The target was an acylphosphatase from Actinomycetes, with the sequence: MTHPDHDAPYNGAPHPAGQAPAGQAAVRLTAWVHGHVQGVGFRWATRSTALSLGLVGFASNYPDGRVLVVAEGPADSTRALAAWLRGGSTPGRVDTVVDAVGRPRGGYHDFEIR

The starting design was a 71-residue minibinder: MSEAKKVELRAKLRAAFQAWSERLYANDSLSDREFDTRFFRAMDKYARVYIAIQNAAADSDTDFEKYFNFD

Predicted structure:
Amino acid sequence: MTHPDHDAPYNGAPHPAGQAPAGQAAVRLTAWVHGHVQGVGFRWATRSTALSLGLVGFASNYPDGRVLVVAEGPADSTRALAAWLRGGSTPGRVDTVVDAVGRPRGGYHDFEIR
Amino acid sequence: MSEAKKVELRAKLRAAFQAWSERLYANDSLSDREFDTRFFRAMDKYARVYIAIQNAAADSDTDFEKYFNFD
Repeated sequence: MTHPDHDAPYNGAPHPAGQAPAGQAAVRLTAWVHGHVQGVGFRWATRSTALSLGLVGFASNYPDGRVLVVAEGPADSTRALAAWLRGGSTPGRVDTVVDAVGRPRGGYHDFEIR
Repeated sequence: MSEAKKVELRAKLRAAFQAWSERLYANDSLSDREFDTRFFRAMDKYARVYIAIQNAAADSDTDFEKYFNFD
């Protein structure tokens, strides 16, 4: 019954009831996307990319022109999404992405446009 | 402000945000809505300070560290 201590910043409360299998830990990526990213199909492209990576969450326009992206799923998938947000293949023009990775909250079952 | 100083400040900012977020995760009395309200507000401040550091002029002496609280 010993859960190994992890080196990650999320160290190991069995808060989701001790059920996480080794190697399956989900993470949450939260990203503010700055640039010309509203009215150009950016949120739909983000949804398409996230779903192709097996991620759930949402992308939301904010009144100041930014888009908030929240994505939960495998850590490799969130890294790929973060790279795609920065990589120059998005609709519009992404000037800066500021993101953080942390523990998931759950509760998402699709990737929504908000 | 030098590029080396900006790298240093962004690292300190990240560490401060991370430390704050660990305290938020430890508060097990928050609903998902209450958690997200606080987290997204803090993340907004984090992003704005990050961008301000990135864009600081070469001769800036702004004390960015006074903005590294997320409470």

The site lay mainly on the target's β-strands, where T30, W32, H34, L68, V70, T96, V98 and A100 formed a largely uncharged surface, accompanied by the charged R28, D64, R66, D99, R103 and R105. The binder covered it chiefly with helix 2. Every structure and effect on binding described here was computed, not measured. Each candidate was built from and compared with the template, the best design up to that point.

## Candidate 1: Q18N

The substitution Q18N, in helix 1, was predicted to be harmless but brought no gain, so the starting design remained the template. Q18 had only grazed target V101, and the shorter asparagine made no lasting contact. There was apparently little to lose here.

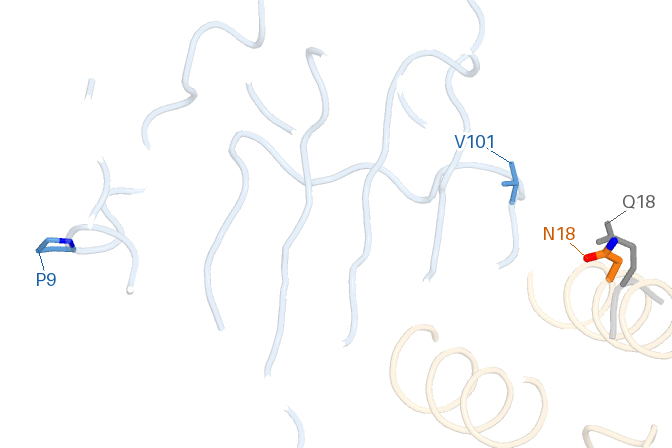
Q18N near target P9 and V101, with the old side chain in gray, the new one in orange and target residues in blue. The close-ups each come from a single predicted structure, whose polar contacts are dashed; the description keeps to bonds found in a majority of the models.

## Candidate 2: Y50V and I51S

Combining Y50V and I51S in helix 2 greatly reduced predicted binding, and neither was kept. Y50 had rested on target V98, and I51 on target H34, T96 and V98; neither smaller replacement held a contact. Elsewhere, binder E22 lost its salt bridge to target R103, while binder Y25 gained a backbone hydrogen bond to that arginine and binder M43 reached V98. These gains seemingly could not offset the lost packing.

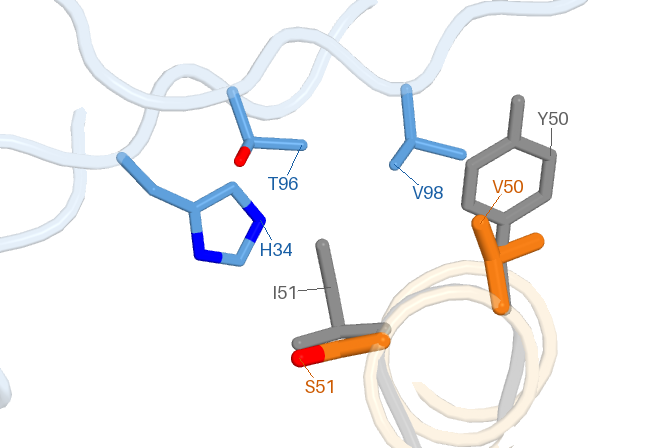
Y50V and I51S with target H34, T96 and V98.

## Candidate 3: I51T

With I51T alone, the design was predicted to bind worse and was set aside. Threonine is branched like isoleucine but shorter and more polar, and it retained none of the packing on target H34, T96 and V98. This suggested that the patch favored a nonpolar partner.

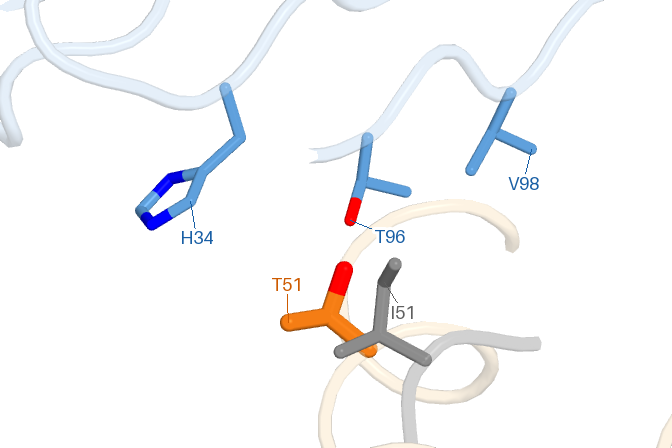
I51T with target H34, T96 and V98.

## Candidate 4: D44E and Y46K

The helix 2 pair D44E and Y46K was predicted to be harmful and was not adopted. E44 preserved the salt bridge to target R66 but not the aspartate's packing on target W32. K46, like the tyrosine, lay against target V98, and it added a hydrogen bond to the target backbone at D99. The whole binder shifted, however, and its E22, F35 and F40 lost contacts with target R103, R105 and F58, respectively.

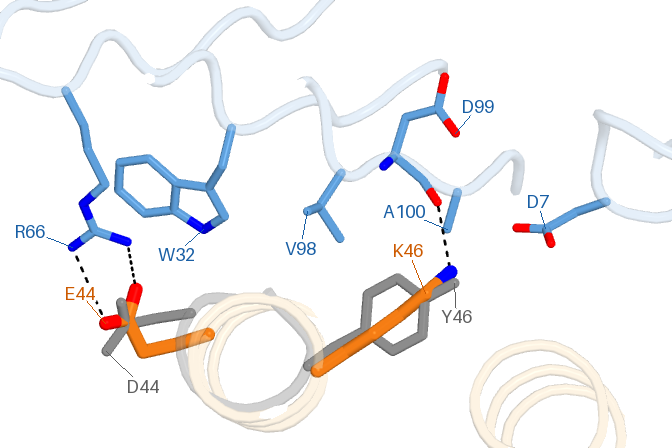
D44E and Y46K with target residues including W32, R66, V98 and D99.

## Candidate 5: F40S

Predicted binding was sharply reduced by F40S, in helix 2, and the template stood. The phenylalanine had spanned target T30, F58, L68 and V70, whereas the serine variant could not be placed reliably on the target. A small hydroxyl side chain probably left this hydrophobic patch uncovered.

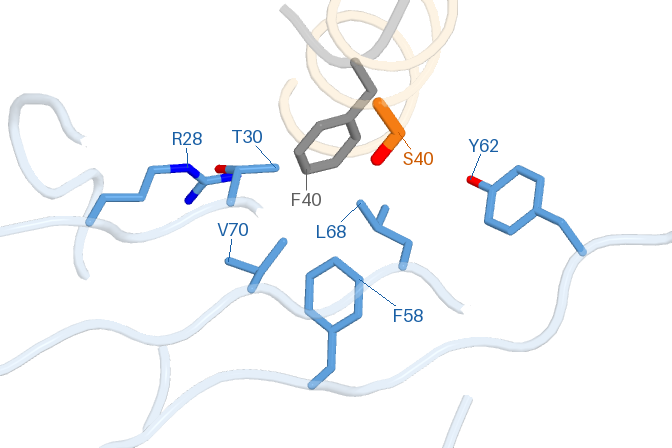
F40S with target residues including T30, F58, L68 and V70.

## Candidate 6: D44E

On its own, D44E was predicted to be harmful and was dropped. Glutamate maintained the salt bridge to target R66 but packed against that arginine instead of target W32, and binder L30 gained a backbone hydrogen bond to target R105. Because the charge was conserved, the extra methylene group was the likely difficulty.

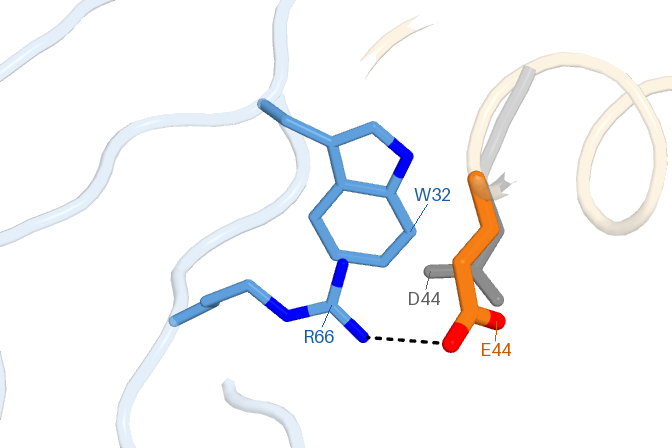
D44E with target W32 and R66.

## Candidate 7: I51P

The I51P candidate was predicted to bind far worse and was discarded. Where isoleucine had covered target H34, T96 and V98, proline gave no dependable model of the complex. Proline lacks the backbone amide hydrogen that helices rely on, so it may have distorted helix 2 as well as removing packing.

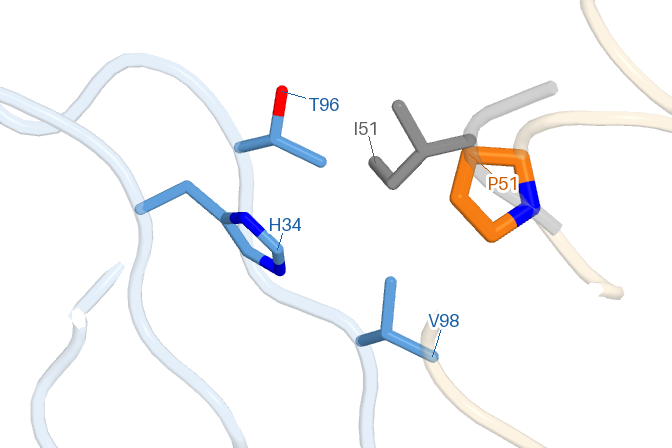
I51P with target H34, T96 and V98.

## Candidate 8: Q18L and F40I

Together, Q18L and F40I left predicted binding essentially unchanged, and the template was retained. L18 merely brushed target V101 and G102. Of the phenylalanine's partners, I40 kept only target L68, while neighboring binder F39 gained packing on target R28. Set against the serine result, this suggested that position 40 needed hydrophobic bulk more than an aromatic ring, although compensation by L18 could not be excluded.

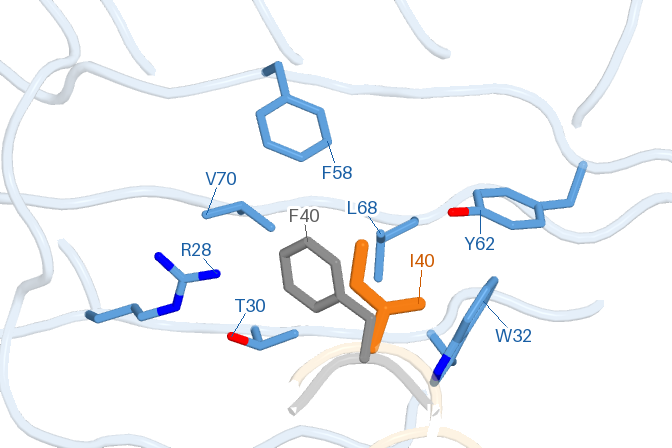
F40I with target residues including R28, T30, F58, L68 and V70.

## Candidate 9: A47V

A47V, in helix 2, was predicted to be very harmful and was not kept. The alanine methyl had sat against target W32 and V98, and with valine no reliable binding arrangement emerged. The helix probably approached the target too closely here to admit a branched side chain.

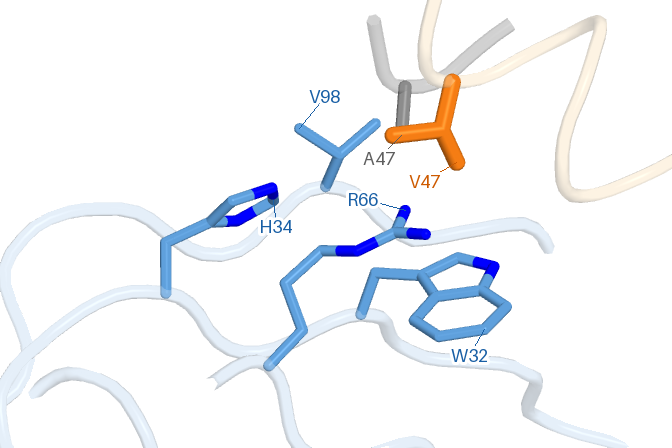
A47V with target W32, H34, R66 and V98.

## Candidate 10: D44Y

Introducing D44Y greatly reduced predicted binding, leaving the template as it was. Tyrosine lay against target R66, but the salt bridge to that residue and the packing on target W32 were gone. A large neutral ring appeared to be a poor replacement for a compact carboxylate beside arginine.

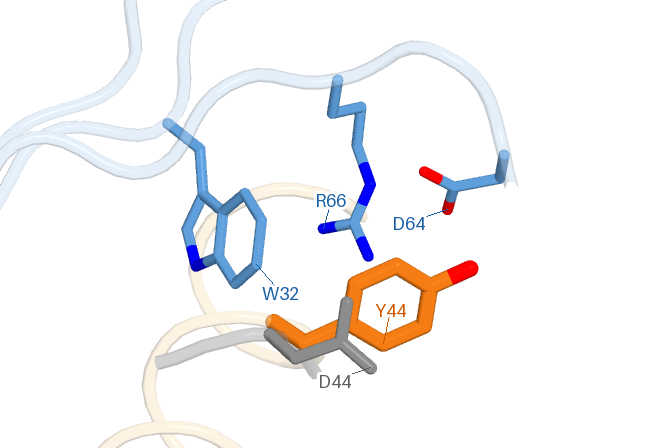
D44Y with target W32, D64 and R66.

## Candidate 11: A47E

With A47E, the binder was predicted to bind much worse, and the substitution was rejected. Alanine's fit against target W32 and V98 gave way to a complex too uncertain to interpret. Burying a charge would be costly, but the similar result with valine pointed to size as the shared problem.

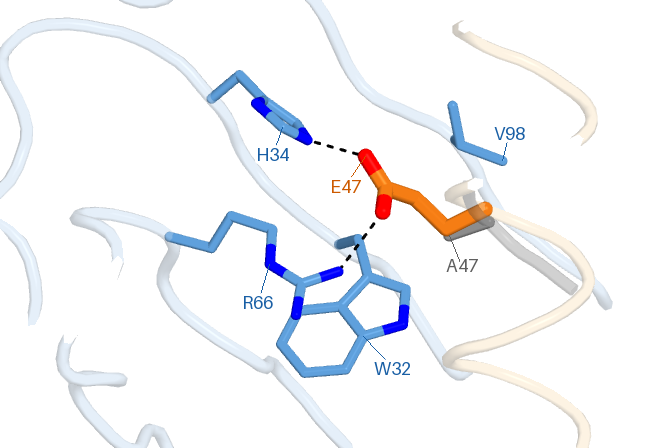
A47E with target W32, H34, R66 and V98.

## Candidate 12: R14M and F40S

Pairing R14M in helix 1 with F40S was predicted to be strongly harmful, and neither went forward. R14 had made only slight contact with target D99, whereas F40 had covered the patch around target L68 and V70. The variant could not be positioned with confidence. F40S alone had behaved likewise, so the effect of R14M remained unknown.

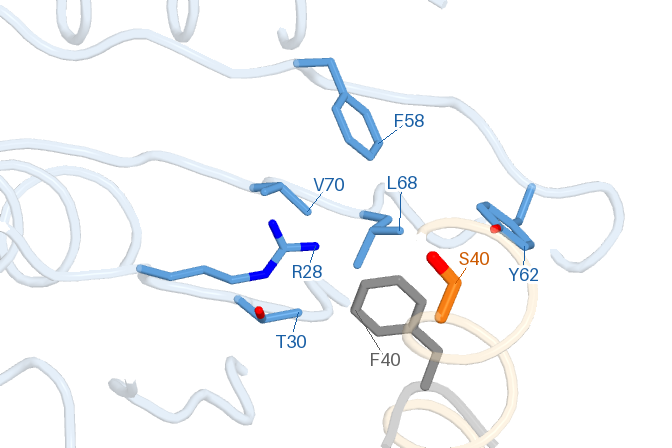
F40S with nearby target residues, among them T30, F58, L68 and V70.

## Candidate 13: D36E and I51V

With D36E and I51V, both in helix 2, predicted binding was greatly improved, and this candidate became the template. D36 had formed a salt bridge with target R28, and the longer glutamate reached target R105 as well. V51 stayed on target H34 but gave up T96 and V98, and binder D44 lost its packing on target W32.

The added charge pairing offered a plausible explanation, with valine preserving a nonpolar contact that the similarly sized threonine had not. Neither substitution was tested alone, however, so the gain belonged to the pair.

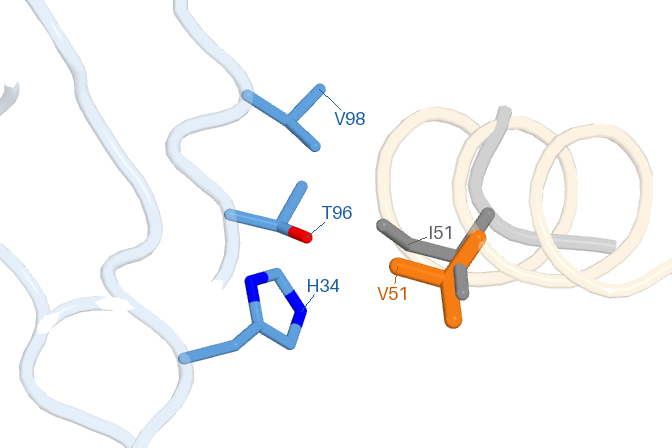
I51V with target H34, T96 and V98.

## Candidate 14: D32Y and D44L

The helix 2 substitutions D32Y and D44L were predicted to be very harmful and were not retained. In the template, binder D32 and D44 had formed salt bridges with target R105 and R66, respectively. Without these carboxylates, no trustworthy placement was obtained. Lost charge complementarity was a likely cause, though the share of each position was unresolved.

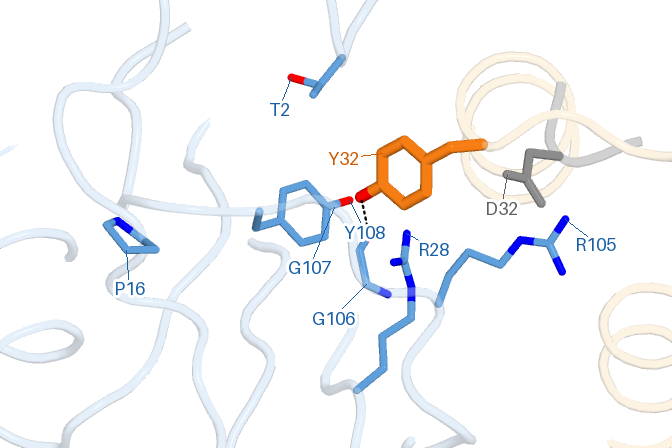
D32Y with target residues including R28, R105 and Y108.

## Candidate 15: N27D

N27D, in the loop between helices 1 and 2, was predicted to be helpful and joined D36E and I51V in the template. Neither asparagine nor aspartate made a persistent contact with the target, so direct contacts did not explain the gain. Longer-range attraction to the arginine-rich site was one untested possibility.

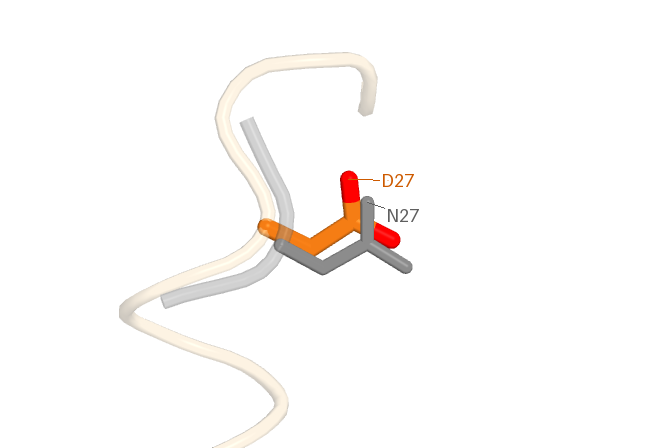
N27D, with no target residue close enough to be drawn.

## Candidate 16: Y50I

The Y50I candidate was predicted to bind worse than the updated template and was set aside. In that template, Y50 lay across target T96 and V98, whereas isoleucine reached only V98. Binder M43 gained packing on V98, but binder Y46 lost a hydrogen bond to the target backbone at D99. The broad tyrosine ring may have covered the strand better than a shorter, branched side chain.

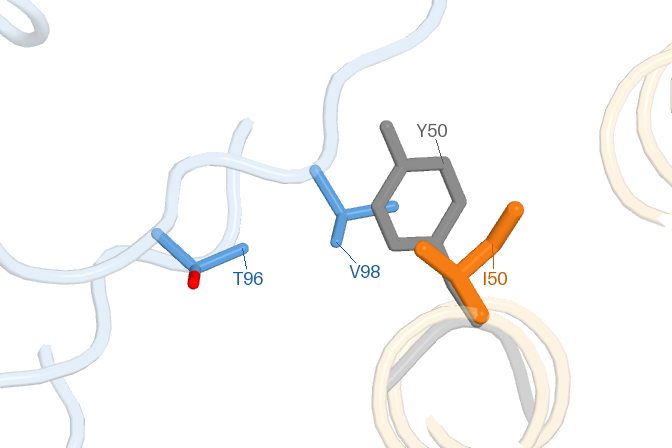
Y50I with target T96 and V98.

## Candidate 17: D44E and Y46T

When D44E was combined with Y46T, predicted binding was severely reduced, and the template stayed the same. D44 had paired with target R66, while Y46 had packed on target V98 and hydrogen-bonded to the backbone of D99. The new complex was too uncertain for contacts to be assigned. D44E alone had cost less, which hinted at a role for the tyrosine, although that comparison involved an earlier template.

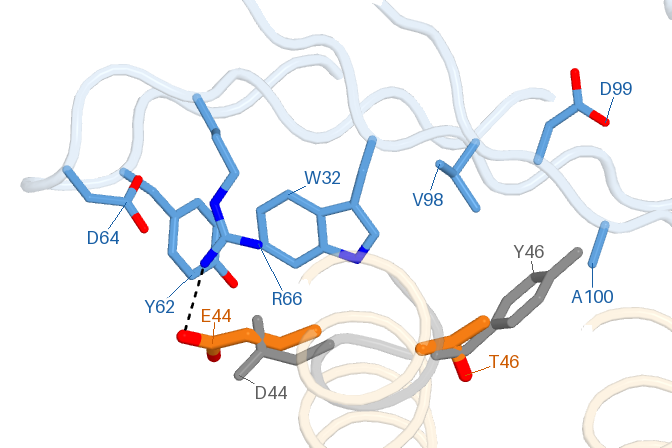
D44E and Y46T with target residues including W32, R66, V98 and D99.

## Candidate 18: R48M

R48M, in helix 2, was predicted to be harmless, but it offered no advantage and was not carried forward. R48 had formed a salt bridge with target D64 while lying near the positive charge of target R66; methionine only skimmed R66. Removing an attraction and a repulsion together may have roughly balanced out.

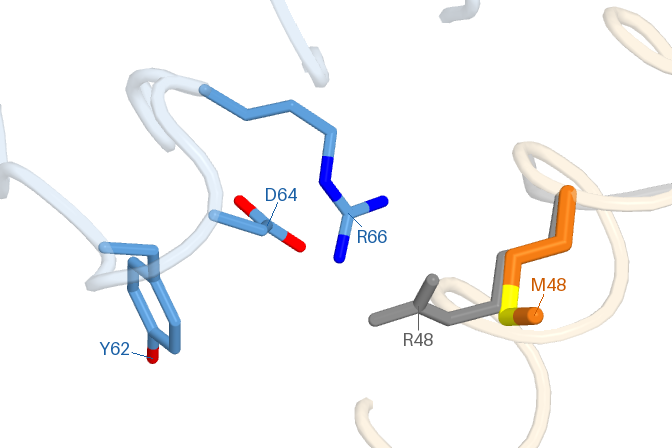
R48M with target Y62, D64 and R66.

## The final design and the preferences of the site

The best design overall was candidate 15, which carried N27D, D36E and I51V: MSEAKKVELRAKLRAAFQAWSERLYADDSLSDREFETRFFRAMDKYARVYVAIQNAAADSDTDFEKYFNFD

It was predicted to bind far better than the starting design, and its interface was modelled with confidence.

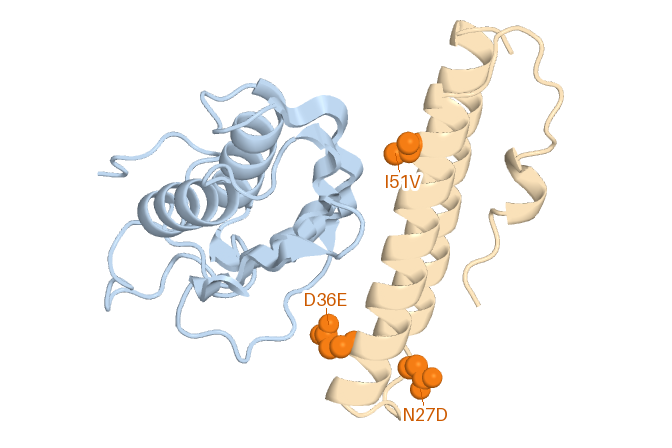
The final complex, with the target in pale blue, the binder in pale orange and the side chains that differ from the start as orange spheres.

The predictions favored a helix that laid nonpolar side chains of well-matched size across the target's strands. Binder position 40 called for hydrophobic bulk over target T30, L68 and V70, supported by binder F39 and M43, which were never varied. Position 47 was best kept as small as alanine against target W32 and V98. Tyrosine was preferred at position 50 and probably at 46, both on V98, while position 51 suited a nonpolar branched residue, valine or isoleucine, against target H34.

Around this core, the predictions favored acidic residues facing the target's arginines: aspartate specifically at binder position 44 for R66 and, on evidence from paired substitutions only, glutamate at 36 for R28 and aspartate at 32 for R105. The additional bridge from E36 to R105 was absent from the final model, leaving its importance uncertain. Aspartate was also favored at loop position 27, whereas positions 18 and 48 tolerated the changes tried. The predictions argued against serine at 40, larger residues at 47, polar residues or proline at 51, shorter branched residues at 50, and even the conservative glutamate at 44.